# Swapping side chains on a minibinder against a deazaflavin-dependent nitroreductase

The target is a deazaflavin-dependent nitroreductase from Microbacteriaceae.

Target sequence: MNDRPDLPPLLKYGNAAVKLLNRLGVPAGPPRILTVRGRVSGQPRSTPVSIVTLEGARYVVAGRRMEWVKNVRAAGEGEIQRGRRRERVAFTELPEEQRAPVLRAYWHQHSQGRKVAARIFEAGENAGPDDFAAAAPRCAVFQLATINLDS

Starting binder: MLLEELAELAKRAYGLPDPTRIFPDPIWKDENGSRYAFEFPDPNDPNRTVYVYIFIINGEIRIFREYEDKD

Here is the predicted structure of the unmutated complex.
Amino acid sequence: MNDRPDLPPLLKYGNAAVKLLNRLGVPAGPPRILTVRGRVSGQPRSTPVSIVTLEGARYVVAGRRMEWVKNVRAAGEGEIQRGRRRERVAFTELPEEQRAPVLRAYWHQHSQGRKVAARIFEAGENAGPDDFAAAAPRCAVFQLATINLDS
Amino acid sequence: MLLEELAELAKRAYGLPDPTRIFPDPIWKDENGSRYAFEFPDPNDPNRTVYVYIFIINGEIRIFREYEDKD
Repeated sequence: MNDRPDLPPLLKYGNAAVKLLNRLGVPAGPPRILTVRGRVSGQPRSTPVSIVTLEGARYVVAGRRMEWVKNVRAAGEGEIQRGRRRERVAFTELPEEQRAPVLRAYWHQHSQGRKVAARIFEAGENAGPDDFAAAAPRCAVFQLATINLDS
Repeated sequence: MLLEELAELAKRAYGLPDPTRIFPDPIWKDENGSRYAFEFPDPNDPNRTVYVYIFIINGEIRIFREYEDKD
């Protein structure tokens, strides 16, 4: 196997090319891009999110101190993007007692991201699904609902 | 080698100091690409952490920055 980086020549052209591709919304794998109005700047702020599905509903999870959580709370709505497809969504924040099942589902549905999520949710090293569920008080969980499709 | 180059890209993209954590495994990987995460101190606010996410999709890079309050 080659020891060389797998990155394309685009890396050698630096941040401008990367920023352009991000603005164009190049199709990606399973992650969605969430865009929400910044609560102070009013400017759009984008972050990748992992969607959790549980009993027919969709959720996003974050550590409670993430800045995008504050933006979501203030705006109440945002946009989910996958490739060129865009969906406007409203957010409903789950009370603490309802978060645990979503965090457990996160662990099952996003297995490759467990270590990063465990760090951000403060769930502990080598956290299992019960450890994710126990992190509920330290997380924010929002249910997503589609809005404004053709009223 | 790849991780070190991605960490350096993240540093240069946002003018960040050395990372406080590099996550060695991709947080997502399939036939379409991979996603990595890096944790940095915020040079402009000692009470914030900066997370940088890098996607490699069909050999192209997408990069995102997020903030988290420590306190």

All structures and outcomes here are computed predictions, untested at the bench.

## Mutant 1

We begin on the binder's fifth strand with glutamate 66 to glutamine and glutamate 68 to aspartate. Glu66 rests against the target's Trp68, and Glu68 against its Arg65 and Met66.

Modelled with the target, this mutant seems a much weaker binder than the starting design, which remains the incumbent. No reliable complex emerges. Either the lost charge or the shorter reach could be responsible.

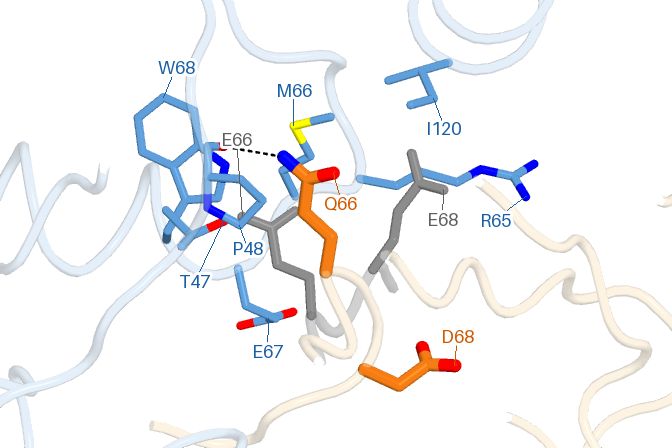
Glutamate 66 to glutamine and glutamate 68 to aspartate, old side chains gray and new ones orange, with target Arg65, Met66 and Trp68 in blue. Dashes in these pictures mark polar contacts in a single prediction; the text counts only contacts that most of the models share.

## Mutant 2

The swaps are isoleucine 56 to leucine and aspartate 69 to isoleucine. Ile56, on strand 4, grazes target Leu7. Asp69, on strand 5, pairs backbones with target Arg65 and forms a salt bridge with target Lys70.

We'd expect binding far weaker than the incumbent's. The binder finds no convincing placement. Isoleucine cannot keep the salt bridge, but that alone need not explain the loss.

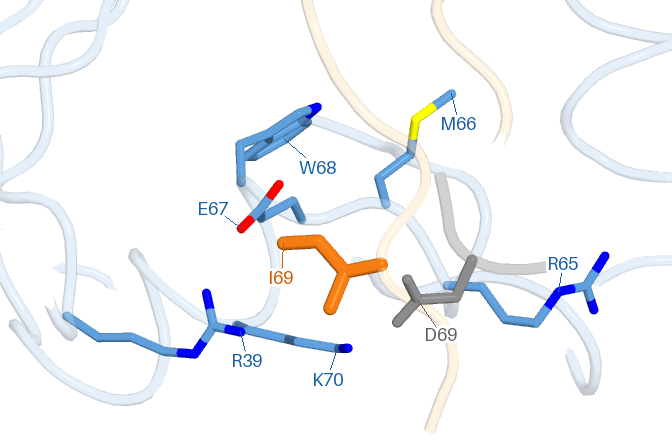
Aspartate 69 to isoleucine, overlaid on the earlier pose near target Arg65 and Lys70.

## Mutant 3

Next come tyrosine 53 to methionine and tyrosine 67 to lysine. Tyr53, on strand 4, leans on target Pro48, while Tyr67 lies against target Glu67 and pairs with its backbone.

The combination is predicted to be neutral for binding, and the incumbent stays. The pose shifts, but Met53 still meets Pro48, Lys67 keeps the backbone hydrogen bond, and binder Ile57 reaches target Pro31. Neither ring seems indispensable here.

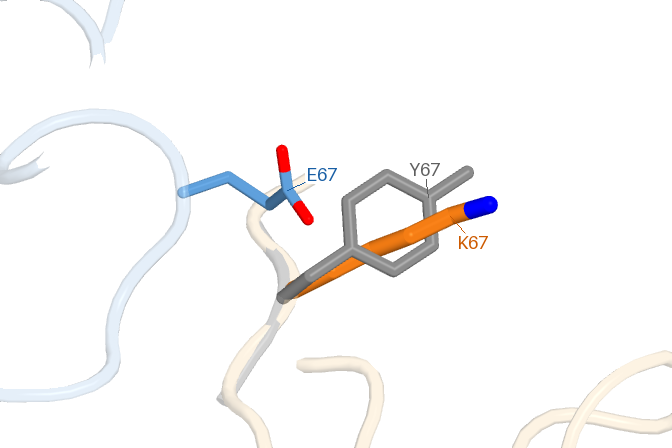
Tyrosine 67 to lysine beside target Glu67, with the old binder superposed.

## Mutant 4

This mutant carries aspartate 25 to tryptophan and alanine 37 to isoleucine. Asp25, in a loop, forms a salt bridge with target Lys115, and Ala37, on strand 3, touches target Val116.

Predicted binding suffers badly, and the complex is left uncertain. Both replacements are bulkier, so crowding is plausible, though I can't assign it to either.

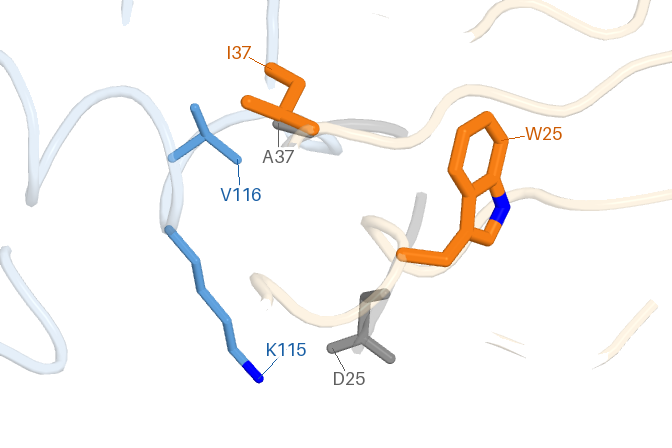
Aspartate 25 to tryptophan and alanine 37 to isoleucine, overlaid near target Lys115 and Val116.

## Mutant 5

Both ends of the binder change: methionine 1 to glutamine and aspartate 71 to glutamate. Met1 has no consistent partner, and Asp71 only brushes target Arg65.

As modelled, the mutant looks a far weaker binder, with no dependable docking. Such marginal contacts don't explain so large a drop.

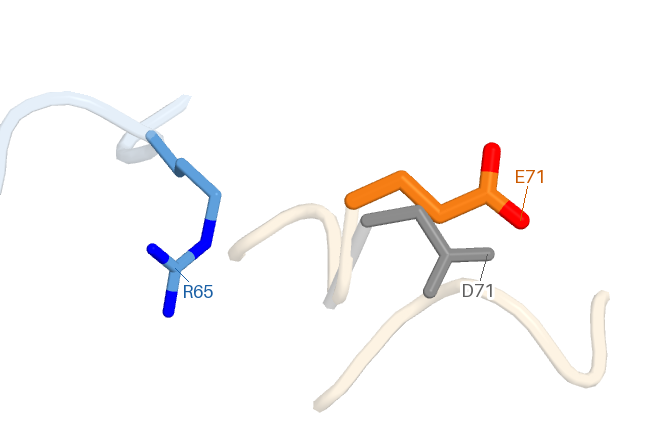
Aspartate 71 to glutamate, overlaid near target Arg65.

## Mutant 6

Here we have glutamate 39 to leucine and phenylalanine 55 to methionine. Glu39, on strand 3, forms a salt bridge with target Arg119. Phe55, on strand 4, covers target Pro31 and Pro48.

We'd expect stronger binding than the incumbent's, and both swaps carry forward. In a shifted pose, Leu39 lies against Arg119 and Met55 retains both prolines. Binder Arg35 gains a hydrogen bond to the Pro48 backbone, while binder Arg21 stops leaning on Arg119. Leucine may suit arginine's aliphatic stem, and flexible methionine may fit the prolines better, but their contributions can't be separated.

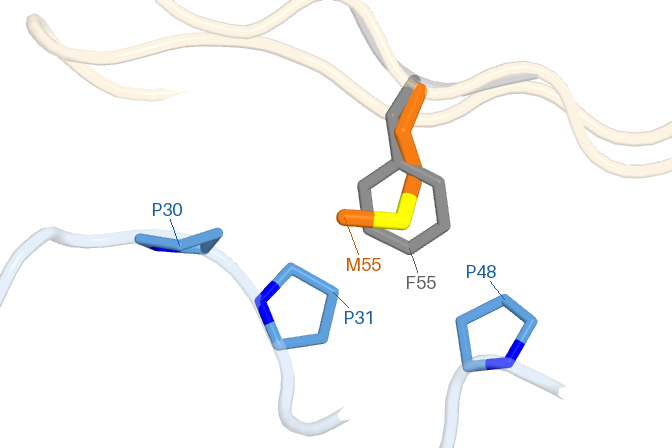
Phenylalanine 55 to methionine by target Pro30, Pro31 and Pro48, with the old binder superposed.

## Mutant 7

The swaps are isoleucine 27 to leucine and phenylalanine 64 to arginine. Ile27, on strand 2, pairs backbones with target Gly113 and touches target Val116. Phe64, on strand 5, sits over target Ile33, Ser46 and Pro48.

Relative to the incumbent, the pair is predicted to be very detrimental. No clear binding mode survives. A charge on that largely nonpolar patch is probably costly, though leucine's different branching may matter too.

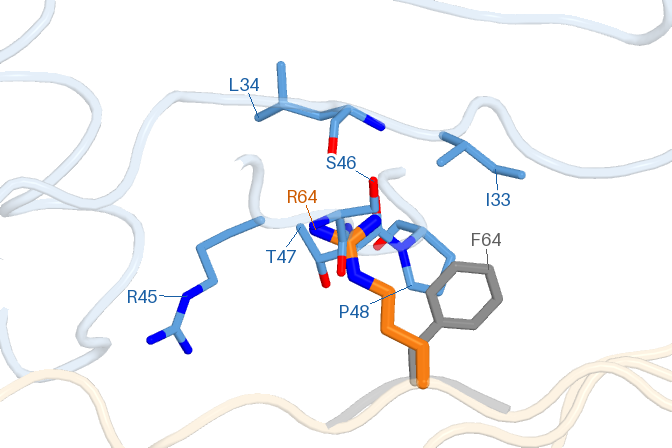
Phenylalanine 64 to arginine, overlaid near target Ile33, Ser46 and Pro48.

## Mutant 8

Now isoleucine 27 to phenylalanine comes alone, at the position meeting target Gly113 and Val116.

Computed binding suffers heavily, and the binder cannot be placed with confidence. I suspect the ring is too large where the two backbones approach so closely.

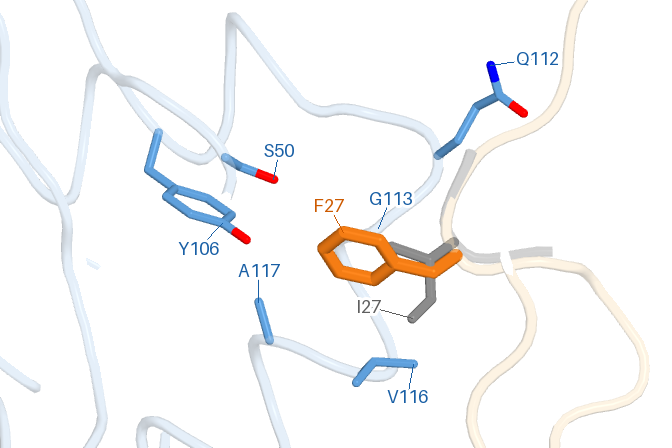
Isoleucine 27 to phenylalanine, overlaid near target Gln112, Gly113 and Val116.

## Mutant 9

The swap is arginine 35 to alanine, on strand 3. Arg35 lies against target Pro48 and hydrogen-bonds to its backbone.

In the modelled complex this seems a much stronger binder, and it becomes the incumbent. Ala35 makes no persistent contact, and the pose shifts. Perhaps stripping water from a long, charged side chain costs more than its hydrogen bond repays, or removing its bulk lets the sheet settle better.

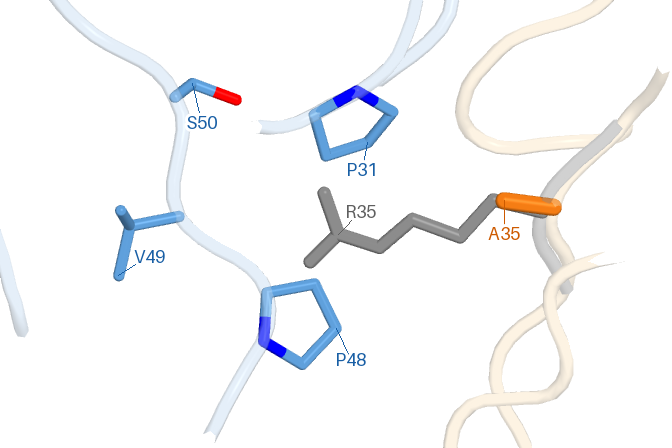
Arginine 35 to alanine, with target Pro31, Pro48, Val49 and Ser50.

## Mutant 10

Strand 5 takes glutamate 68 to glutamine and aspartate 69 to phenylalanine. Glu68 touches target Arg65 and Met66 and now forms a salt bridge with target Arg119. Asp69 bonds to target Arg65 and Lys70, but sits near the like-charged target Glu67.

We'd expect binding on par with the incumbent's, so neither swap is kept. Gln68 holds its packing and hydrogen-bonds to the backbone of target Ile120. Phe69 keeps the backbone bonds and spreads over target Arg65, Glu67 and Lys70, while binder Glu66 ends up near Glu67's charge. The new contacts may roughly offset the lost salt bridges.

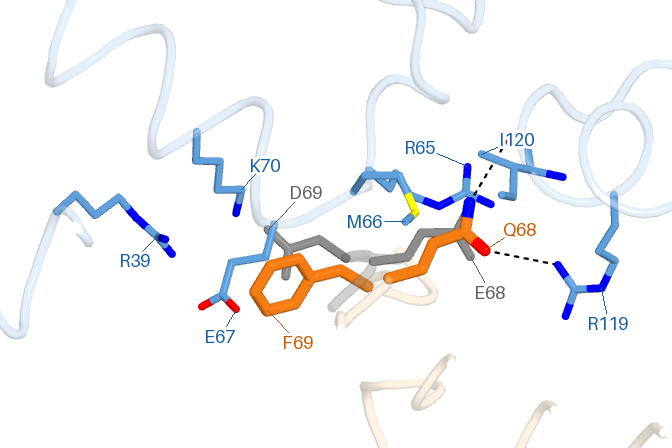
Glutamate 68 to glutamine and aspartate 69 to phenylalanine, among target Arg65, Glu67, Lys70, Arg119 and Ile120.

## Mutant 11

Tyrosine 67 to isoleucine alters the residue that flanks target Glu67 and pairs with its backbone.

The swap is predicted to be detrimental, and the incumbent stands. Ile67 keeps both interactions, and binder Arg48 gains a salt bridge to Glu67, but binder Glu66 loses touch with target Met66. Branching close to the backbone may disturb how this strand sits.

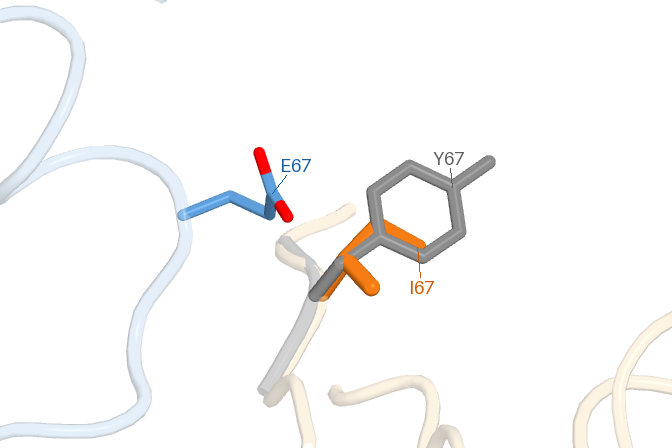
Tyrosine 67 to isoleucine beside target Glu67.

## Mutant 12

Glutamate 66 to glutamine returns by itself. In the incumbent, Glu66 nestles against target Met66 and Trp68 and hydrogen-bonds to the backbone of target Glu67 and Trp68.

Here predicted binding suffers sharply, leaving no trustworthy complex. A carboxylate can accept bonds from neighbouring backbone NH groups through both oxygens, an arrangement glutamine probably cannot reproduce. This may also contribute in mutant 1.

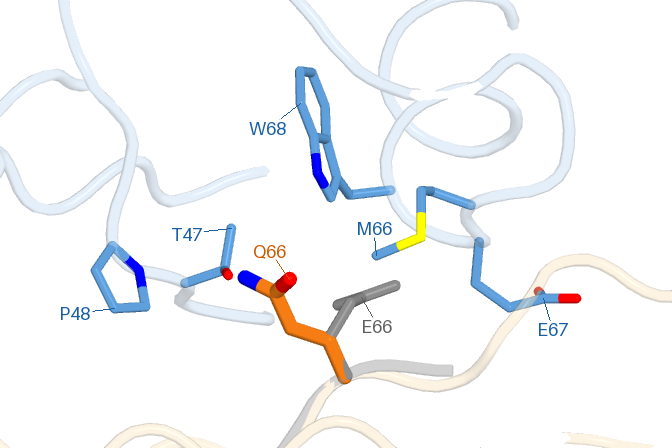
Glutamate 66 to glutamine, overlaid near target Met66, Glu67 and Trp68.

## Mutant 13

On strand 2 the swap is lysine 29 to asparagine. Lys29 hydrogen-bonds through its backbone to target Gln112.

The modelled mutant appears a much weaker binder and has no well-defined pose. A backbone contact doesn't explain this, although asparagine's poorer strand propensity might.

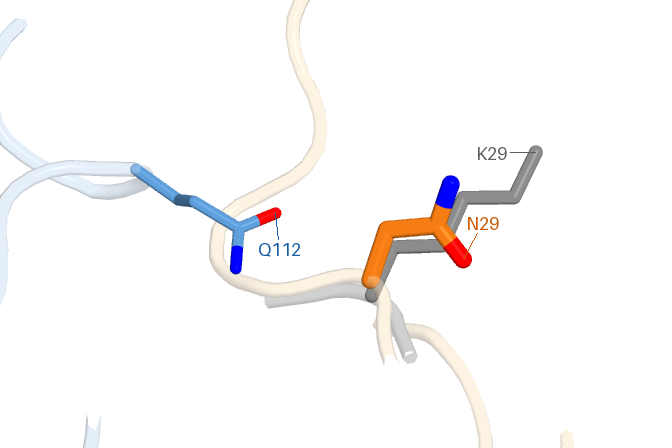
Lysine 29 to asparagine, overlaid near target Gln112.

## Mutant 14

This one combines isoleucine 27 to alanine with aspartate 71 to tyrosine. Ile27 meets target Gly113 and Val116, and Asp71 now forms salt bridges with target Arg64 and Arg65.

We'd expect binding well below the incumbent's. The binder moves, Ala27 scarcely reaches its old partners, and Tyr71 only skims Arg65. Lost packing, the missing backbone bond to Gly113 and lost charge pairing could all contribute.

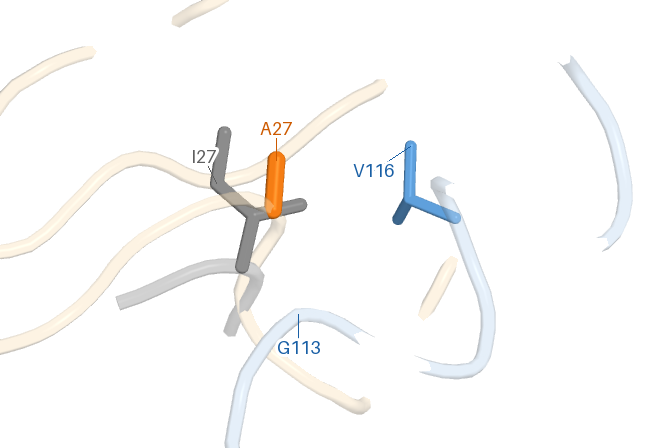
Isoleucine 27 to alanine by target Gly113 and Val116, with the old binder superposed.

## Mutant 15

The swaps are arginine 21 to alanine and leucine 39 to methionine. Arg21, on strand 1, now forms a salt bridge with target Glu125, and Leu39 rests on target Arg119.

Together they are predicted to be strongly detrimental. The docking becomes uncertain. Losing the salt bridge is a plausible cause, but methionine may also fit less well than leucine.

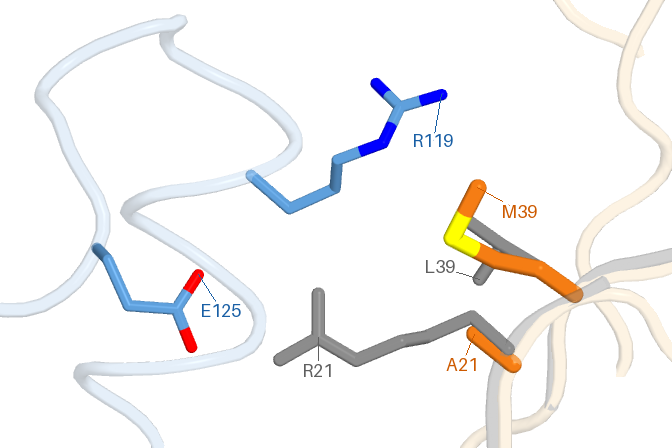
Arginine 21 to alanine and leucine 39 to methionine, overlaid near target Arg119 and Glu125.

## Mutant 16

Next are tyrosine 67 to phenylalanine and lysine 70 to histidine. Tyr67 pairs with target Glu67, while the binder's Lys70, in its tail, just grazes target Arg65.

Computed binding suffers greatly. In the altered pose, Phe67 touches and hydrogen-bonds through its backbone to target Gln112, His70 has no stable partner, and binder Ile27 loses its bond to target Gly113. The original contacts don't explain why these modest swaps cause such a rearrangement.

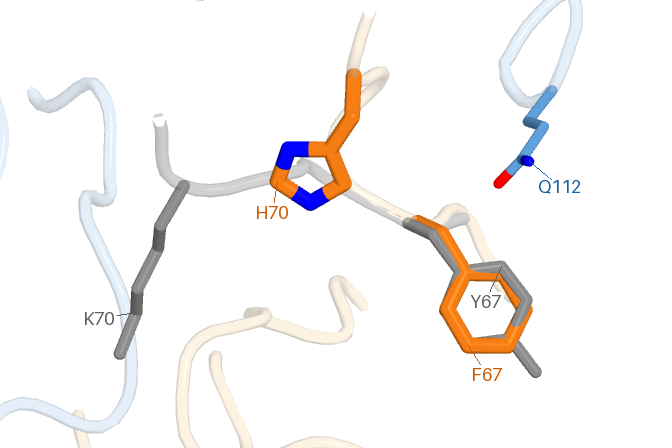
Tyrosine 67 to phenylalanine and lysine 70 to histidine, with target Gln112 and the old binder superposed.

## Mutant 17

Tyrosine 53 to aspartate replaces the strand 4 ring lying against target Pro48.

Modelled with the target, this seems a far weaker binder. The pose changes, Asp53 lands on target Val116, binder Ile27 loses that valine, and binder Met55 leaves target Ile33. Since methionine is tolerated in mutant 3, position 53 probably needs nonpolar bulk that a short carboxylate lacks.

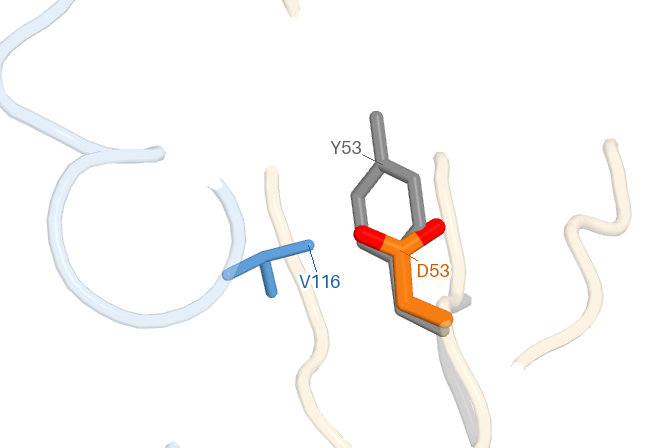
Tyrosine 53 to aspartate by target Val116, with the old binder superposed.

## What this target wants from a binder

The best design is mutant 9, predicted to bind far better than the start. It carries arginine 35 to alanine, glutamate 39 to leucine and phenylalanine 55 to methionine.

Final binder: MLLEELAELAKRAYGLPDPTRIFPDPIWKDENGSAYAFLFPDPNDPNRTVYVYIMIINGEIRIFREYEDKD

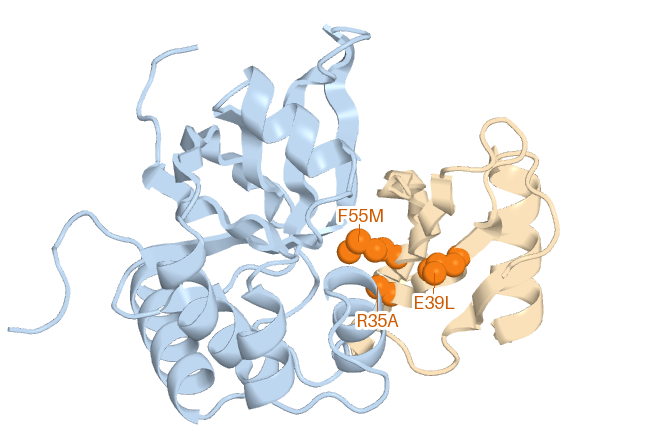
The final complex, target pale blue and binder pale orange, with side chains that differ from the start as orange spheres.

The predictions favor a largely nonpolar sheet face. Binder Trp28, Tyr53, Met55 and Phe64 cover the target patch around Pro31, Ile33 and Pro48, with a small residue at binder position 35. Binder Phe23, Ile27, Ala37, Leu39 and Tyr51 meet the target helix bearing Val116, Arg119 and Ile120, and isoleucine looks the best fit tried at 27.

They also favor backbone hydrogen bonds from binder positions 27, 29, 67 and 69, and a glutamate at 66 to engage the target's backbone. Around the edge, binder Arg21 complements target Glu125, and binder Asp71 complements target Arg64 and Arg65, though neither is tested alone. The charges at binder positions 68 and 69 appear replaceable when other contacts compensate.

In the binder, the predictions argue against arginine at 35, phenylalanine at 27, asparagine at 29, aspartate at 53, glutamine at 66 and isoleucine at 67.